Side-chain changes in a minibinder against a Pseudomonadota inclusion body protein

The target was an inclusion body protein from Pseudomonadota, or possibly one domain of it.

Target sequence: MSEIIDVIINVDTDNLMKTYPNPSTDPSTPTAIGHNFAYMIAPTAYVKSGQATGDLSISADVGDTIRWRMNSMSGNTSYSADLMNLMRFSGTQVTSVVEGKLTEPQTPIPEGGLGSILLPPTYLCVPQYDFYLSADVVTSGTENYNVSFAVLYYHSGSINTLGYFVWDPTISAS

Starting minibinder: SAFMLGFIAGLYRKMSPRQQEYFLKMVEASAQGLQVELDAAKSEADRKRIFRDQMRLIARYAAYAAQLEEERRARQ

Predicted starting complex, target first:
């Protein structure tokens, strides 16, 4: 049975930029960082270990699809985190070549004013952009990947690249 | 450790001059944050783990760069 396994990577971009204030601006040589700036989450059924850590290990079968999304936890800075690549550096090639996908699903949101007292609630479907990197599981085994990403800042009509970063969680399928 | 630094130095010598320039900039950028993480670590075990993890990743980038240069020379 083929499954879609969604992995969400949450990056503490405020703390990341405080800790690494002069990151690399060359995407081919990203800044190496520790494992405590990103928190990886998958549905419980697929987690082998490391839920909500920088070292998530998942269980996936041949024929499954893995989709990786990235979010920035930037409440005080409005930094964005843009997932760039998952690059295999050792182990068995478990997944196909990673592809970027952009979709725009219709998503119900609450309709109504101050969000408090209108009962029963009504909903409005709105398009929301959904970007992820996708790969198919083609072999069982363990792959070791680098996860690379950019931190960006949108200001006054311009996108500013603040830097490029990388760390190395383990990804495996069995 | 002295073994890991020697390994990285060997890979560095295999890089092109442009790769060496970018690698050193990456190491400098990484070292700034690494020092902050080491200073904030709550135990000696944490400090050793943090250092090892970052050095391993730096070594991987050195290996990638050296491999790319080897492949480039093989195509000439």
């Amino acid at each position: 049975m083929s499954e879609i396994i969604d992995v969400i990577i949450n990056v503490d971009t405020d703390n990341l930029m405080k800790t690494y204030p002069n990151p690399s601006t060359d995407p081919s040589t990203p800044t190496a960082i520790g494992h405590n700036f990103a928190y990886m989450i998958a549905p419980t059924a697929y987690v082998k270990s490391g839920q909500a850590t920088g070292d998530l290990s998942i269980s996936a079968d041949v024929g499954d699809t893995i989709r990786w999304r990235m979010n920035s936890m930037s409440g005080n800075t409005s930094y964005s985190a843009d997932l760039m690549n998952l690059m295999r550096f050792s182990g068995t090639q478990v997944t196909s070549v990673v592809e970027g996908k952009l979709t725009e699903p219709q998503t119900p949101i609450p309709e109504g004013g101050l969000g408090s007292i209108l009962l029963p609630p009504t909903y409005l479907c709105v398009p929301q952009y959904d970007f992820y990197l996708s790969a198919d599981v083609v072999t069982s085994g363990t792959e070791n990947y680098n996860v690379s990403f950019a931190v960006l800042y949108y200001h006054s009509g311009s996108i500013n690249t603040l830097g490029y970063f990388v760390w190395d969680p383990t990804i495996s399928a069995s | 450790s002295a073994f890991m630094l020697g390994f990285i130095a060997g890979l560095y010598r295999k890089m092109s001059p442009r790769q060496q320039e970018y690698f050193l900039k990456m190491v400098e950028a990484s070292a700034q944050g690494l020092q902050v993480e080491l200073d904030a670590a709550k135990s000696e075990a944490d400090r050793k783990r943090i250092f090892r993890d970052q050095m391993r990743l730096i070594a991987r980038y050195a290996a990638y760069a050296a491999q790319l240069e080897e492949e480039r020379r093989a195509r000439q």

All structures and outcomes were computed, not measured in the laboratory.

The first variant carried M26F in the binder's second helix. Predicted binding was weaker, and the starting design remained the baseline. Neither the flexible methionine nor the rigid phenylalanine gave a reliably placed complex, so contacts could not explain the difference.

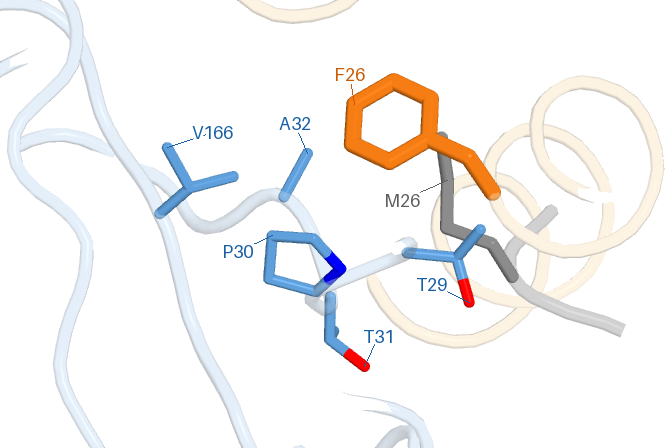
M26F near target T29, P30, T31, A32 and V166, with the old side chain gray, the new one orange and target residues blue. These views use one predicted model apiece and draw its polar contacts as dashes; the text goes by what most predictions agree on, which may be fewer bonds.

Q54H, in the third helix, made the modelled interaction stronger and was kept. The binder now took a defined position, with H54 lying against target I33 and hydrogen bonding to target Y20 and the backbone of G34. A ring offering both a flat face and polar nitrogens plausibly suited this partly polar loop.

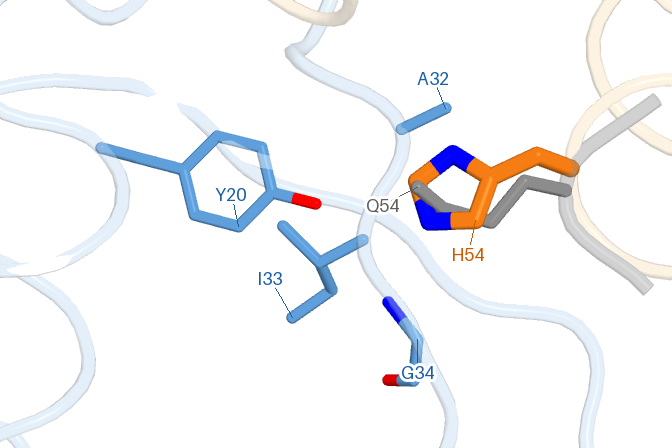
Q54H beside target Y20, A32, I33 and G34.

With A29Q in the second helix, computed binding went up sharply, and this variant became the baseline. Alanine had touched target P23 and S24, whereas glutamine kept only S24. The new contacts lay elsewhere: binder K25 formed a salt bridge to target D26 and a hydrogen bond to target T29, and the backbone of binder L34 bonded to target Y20. Meanwhile, binder M26 left target P30, and H54 lost its bonds to target Y20 and G34. The benefit may therefore have come from a reseating of the binder.

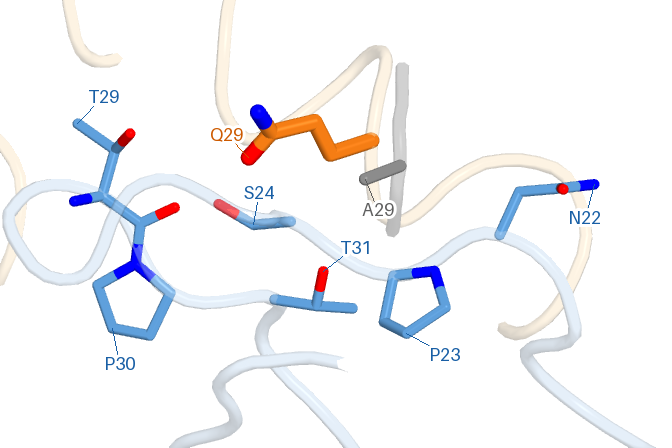
A29Q among target N22, P23, S24, T29, P30 and T31.

The next variant combined I8M in the first helix, Q29S in the second, and Y61V and A65Q in the third. It came out ahead in the prediction, and all four mutations entered the baseline. Position 8 had no lasting contact before or after. The short hydroxyl side chain of S29 stayed against target S24 and added a hydrogen bond to target T31. V61 covered target P30 and V166, as tyrosine had, while Q65 rested on target S28 and bonded to its backbone, where alanine had only grazed the residue. Binder M26 regained target P30 and H54 regained target Y20, although binder K25 lost its polar links. No single mutation could be credited.

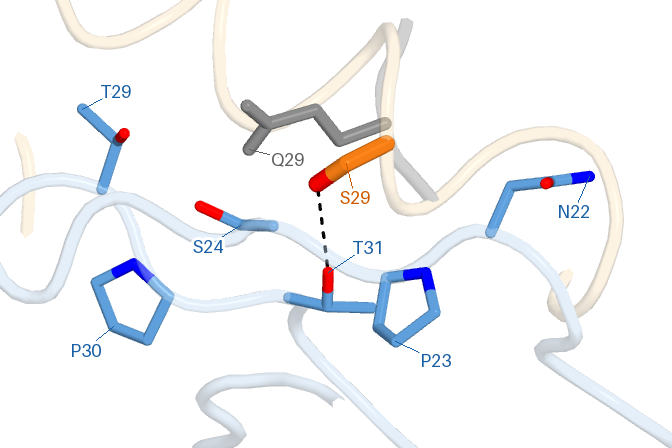
Q29S with the target loop around S24 and T31.

E37R in the second helix was then combined with D53N, L57H and I58M in the third. Predicted binding was far weaker, and the set was dropped. The binder no longer had a dependable placement. In the baseline, binder E37 had bonded to target Y20 and the G34 backbone, and L57 had nestled against target A32, V166, W167 and D168. Reversing the charge of the former or making the latter polar could have been costly, but the effects were not separated.

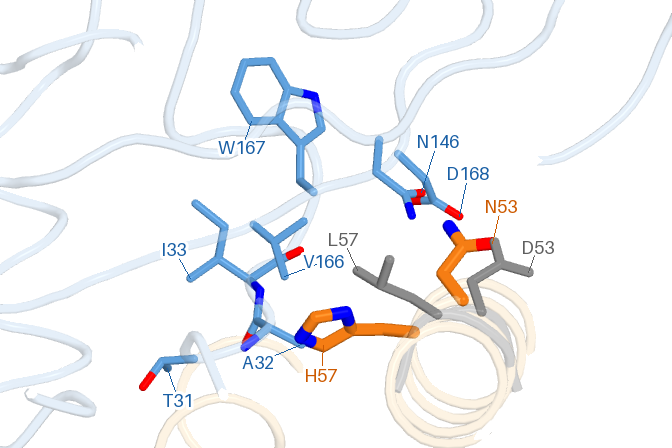
L57H and D53N superimposed on the baseline complex, near target A32, V166, W167 and D168.

A45E, in the third helix, left computed binding essentially unchanged and was not kept. Neither side chain made steady contact with the target, so the added charge presumably had little to act on.

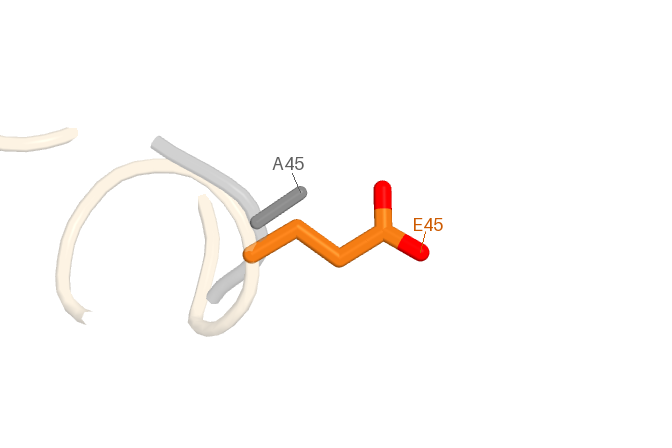
A45E, with no target residue close enough to draw.

D53R, in the same helix, was predicted to diminish binding, and the baseline stood. Aspartate had only brushed target D168, while arginine reached target H35 and formed a salt bridge with target D55. Contacts along the second helix also shifted: binder Y22 and K25 left target T29, and binder S29 left target S24, while new contacts arose with target N22, D26 and T31. The salt bridge apparently did not repay this rearrangement.

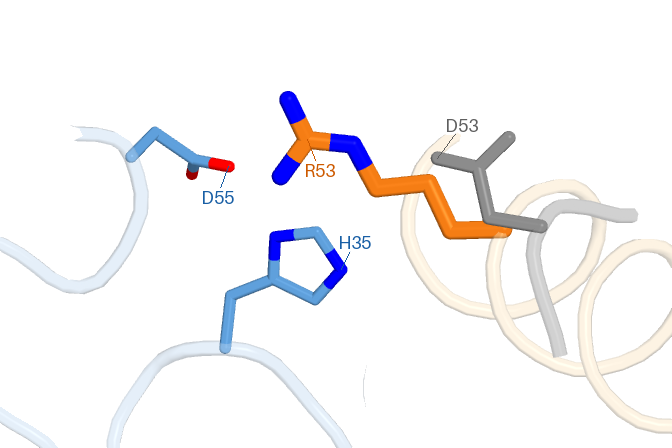
D53R with target H35 and D55.

Farther along the third helix, Q65E made little difference to the modelled interaction and was set aside. Glutamate still lay against target S28 but, lacking an amide donor, lost the bond to its backbone. The bond from binder H54 to target Y20 also disappeared, suggesting that neither was essential.

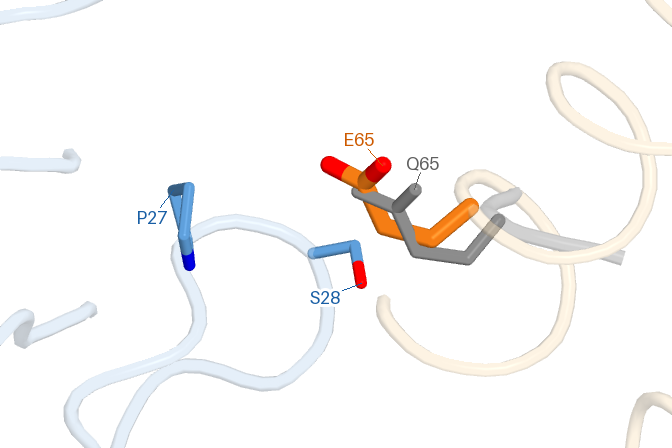
Q65E next to target P27 and S28.

The third-helix mutation L57V came out level in the prediction, so leucine stayed. The shorter valine gave up target A32 but still met the target strand at V166, W167 and D168. Binder K25 regained its salt bridge to target D26, and H54 switched its backbone partner from target A32 to G34. Preserving a nonpolar contact with the strand seemed sufficient.

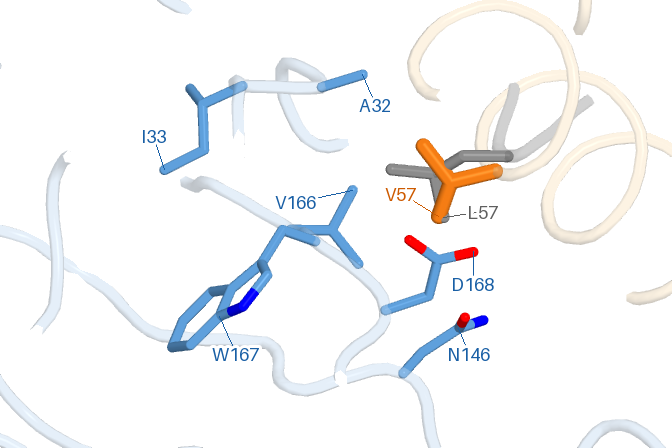
L57V facing target A32, V166, W167 and D168.

Computed binding went down steeply with R60F, also in the third helix, and the mutation was discarded. Arginine had lain against target F89 and formed a salt bridge with target D168, whereas the variant could not be positioned with confidence. Phenylalanine offered a nonpolar surface but no charge, making the lost pairing a likely cause.

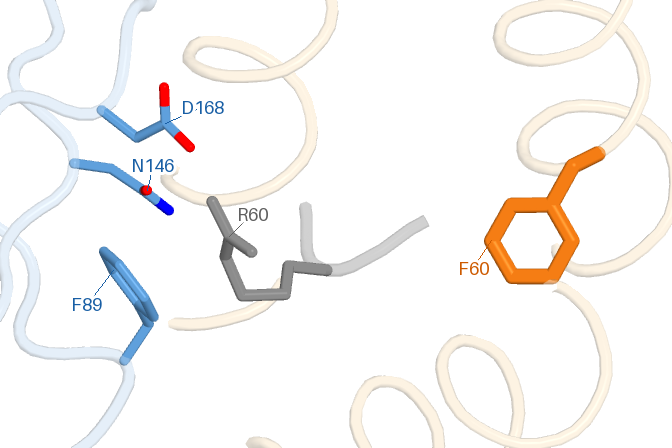
R60F overlaid on the baseline complex, with target F89, N146 and D168.

I58V shortened a nearby side chain by one carbon. The modelled interaction got much weaker, and isoleucine was retained. It had pressed against target A32, and with valine no reliable arrangement emerged. Reaching so small a partner may require the longer side chain, although that contact alone hardly explained the size of the effect.

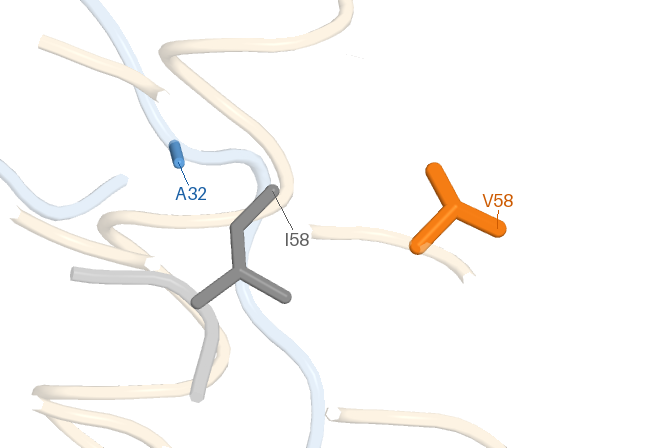
I58V superimposed on the baseline complex beside target A32.

Q65R, in the third helix, came out far behind in the prediction and was not adopted. Glutamine had bonded to the backbone of target S28, while arginine left the whole placement uncertain. Since glutamate had lost that bond without penalty, arginine's length or positive charge was the more plausible difficulty.

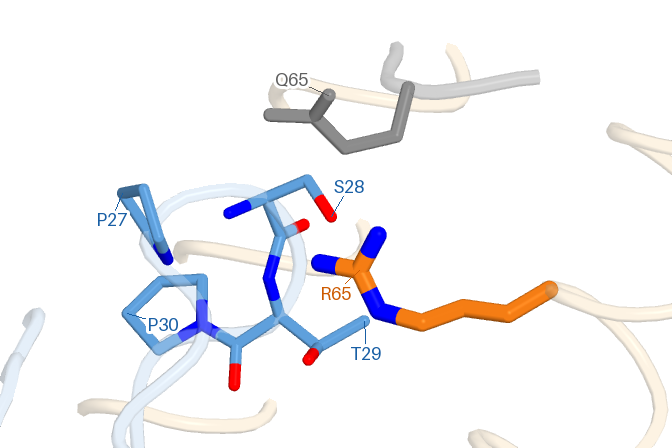
Q65R overlaid on the baseline complex near target P27, S28, T29 and P30.

At the same position, Q65T left predicted binding about where it was, and the baseline kept glutamine. Threonine preserved both the contact with target S28 and the backbone hydrogen bond, its hydroxyl apparently standing in for the amide.

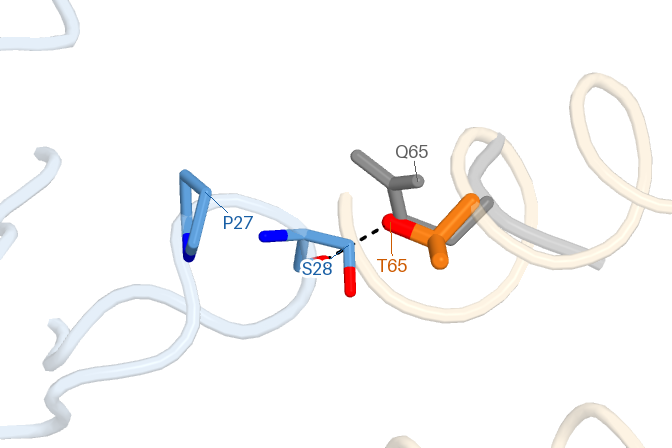
Q65T alongside target P27 and S28.

Another variant brought together H54Q, L57P, V61Y and Q65A, all in the third helix. These were predicted to diminish binding greatly, and none was carried forward. Q54 matched the contacts of histidine, Y61 added target M87, and A65 only skimmed target S28. P57 kept target D168 but lost A32, V166 and W167, and binder L34 lost its backbone bond to target Y20. Proline, which tends to disrupt helices, was a reasonable suspect, but the accompanying reversions to starting residues could also have contributed.

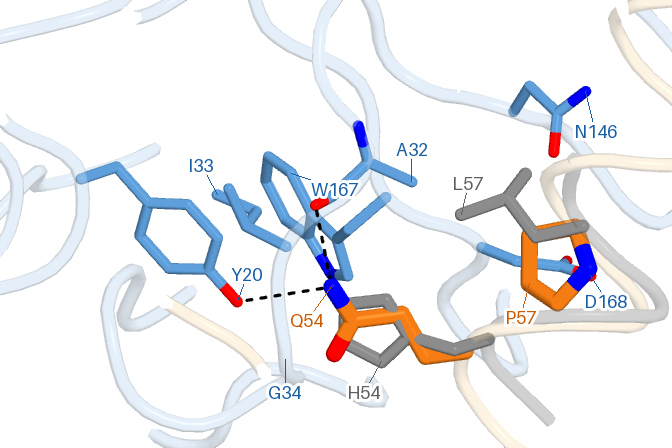
H54Q and L57P with target Y20, A32, I33, W167 and D168.

M26Y in the second helix was tested with D53L, R60E and Q65I in the third. Computed binding fell a long way, leaving the baseline in place. Y26 added hydrogen bonds to the target backbone at P30 and A32, L53 lay against target W167 and D168, and I65 met target T29 instead of S28. E60 bonded to target N146 but lost the salt bridge to target D168, which binder R56 took up. Binder K25, S29 and I58 lost their respective contacts with target T29, S24 and A32. An acid near target D168 and looser loop packing may have outweighed the additions, though no mutation was isolated.

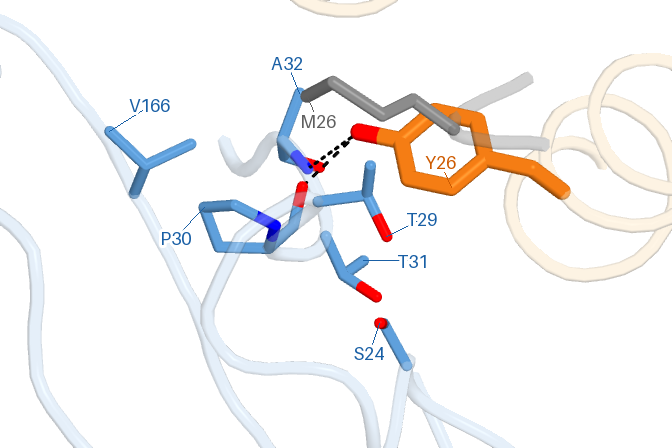
M26Y near target T29, P30, T31 and A32.

With V61F in the third helix, predicted binding was much weaker, so valine remained. Valine had sat against target P30 and V166, whereas phenylalanine only skirted target S28, T29 and P30. Despite new contacts elsewhere, binder K25 and M26 left target T29, and binder L34 lost its bond to target Y20. The ring seemed to shift the binder, but size alone was no explanation, since tyrosine had fitted here in other variants.

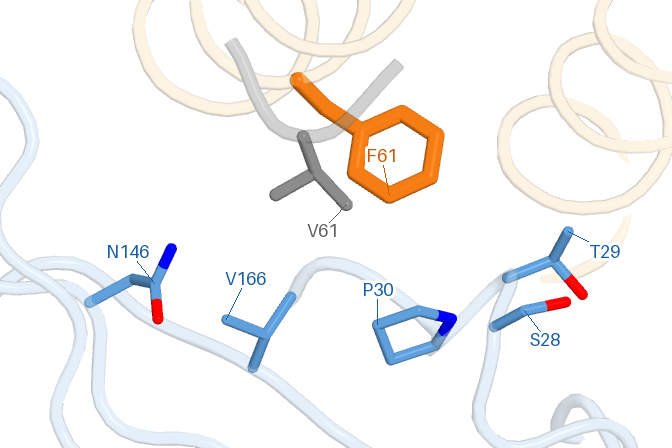
V61F among target S28, T29, P30, N146 and V166.

S30I, Q32Y and G33L in the second helix were combined with L57K in the third. The modelled interaction became far weaker, and the baseline was unchanged. No trustworthy complex was obtained. Binder S30 had bonded to the backbone of target A32, Q32 had rested on target P21, and G33 had lightly touched target T19 and Y20. Removing the hydroxyl, crowding the loop or putting a charge in leucine's place could each have contributed.

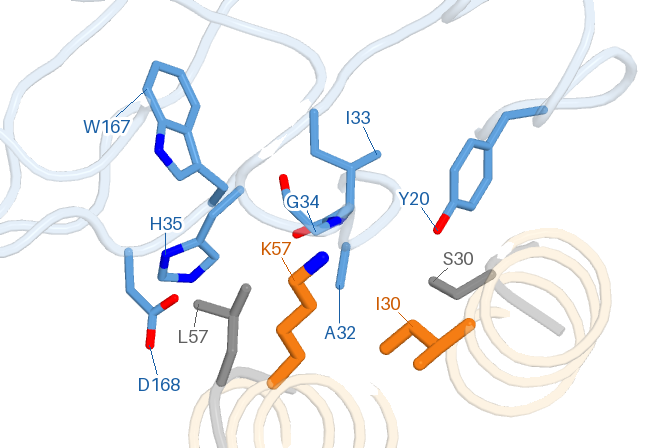
L57K and S30I superimposed on the baseline complex, near target Y20, A32, I33, W167 and D168.

The best design was thus the fourth variant, which differed from the start by I8M, A29S, Q54H, Y61V and A65Q. Its predicted binding was far stronger than that of the starting design, and its interface was modelled with confidence.

Final sequence: SAFMLGFMAGLYRKMSPRQQEYFLKMVESSAQGLQVELDAAKSEADRKRIFRDHMRLIARVAAYQAQLEEERRARQ

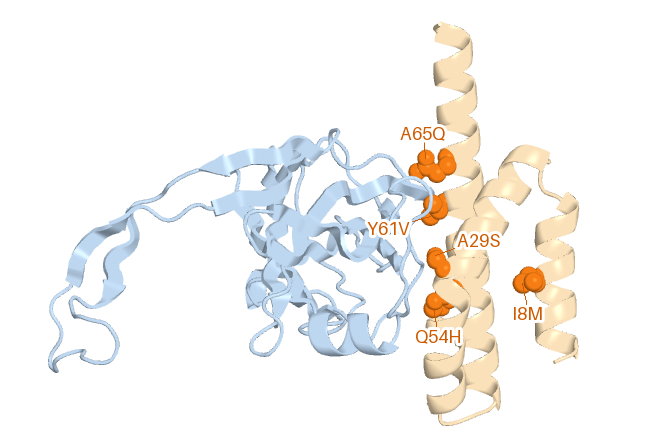
The final complex, with the target pale blue, the binder pale orange and the side chains that differ from the start as orange spheres.

Overall, the predictions favored a binder whose second and third helices met target residues from T19 to F37 with hydrogen bonds and close packing. Polar binder side chains supplied the bonds: S29 to target T31, S30 to the target A32 backbone, and E37 and H54 to target Y20 and the nearby loop backbone. Nonpolar M26, L57, I58 and V61 of the binder covered target P30, A32, V166 and W167, while the positive R60 paired with target D168. Binder position 57 tolerated valine, and position 65 accepted glutamine, threonine or glutamate.

The predictions disfavored shortening binder I58, placing phenylalanine at 60 or 61, and placing arginine at 53 or 65. Phenylalanine at 26 also fell behind, though it was tried only in the starting design. Proline, histidine and lysine at 57, and bulky residues at 30, 32 and 33, appeared only in unfavorable combinations and remained suspects. Extra salt bridges or hydrogen bonds did not reliably strengthen predicted binding when the existing fit against the target loop was disturbed.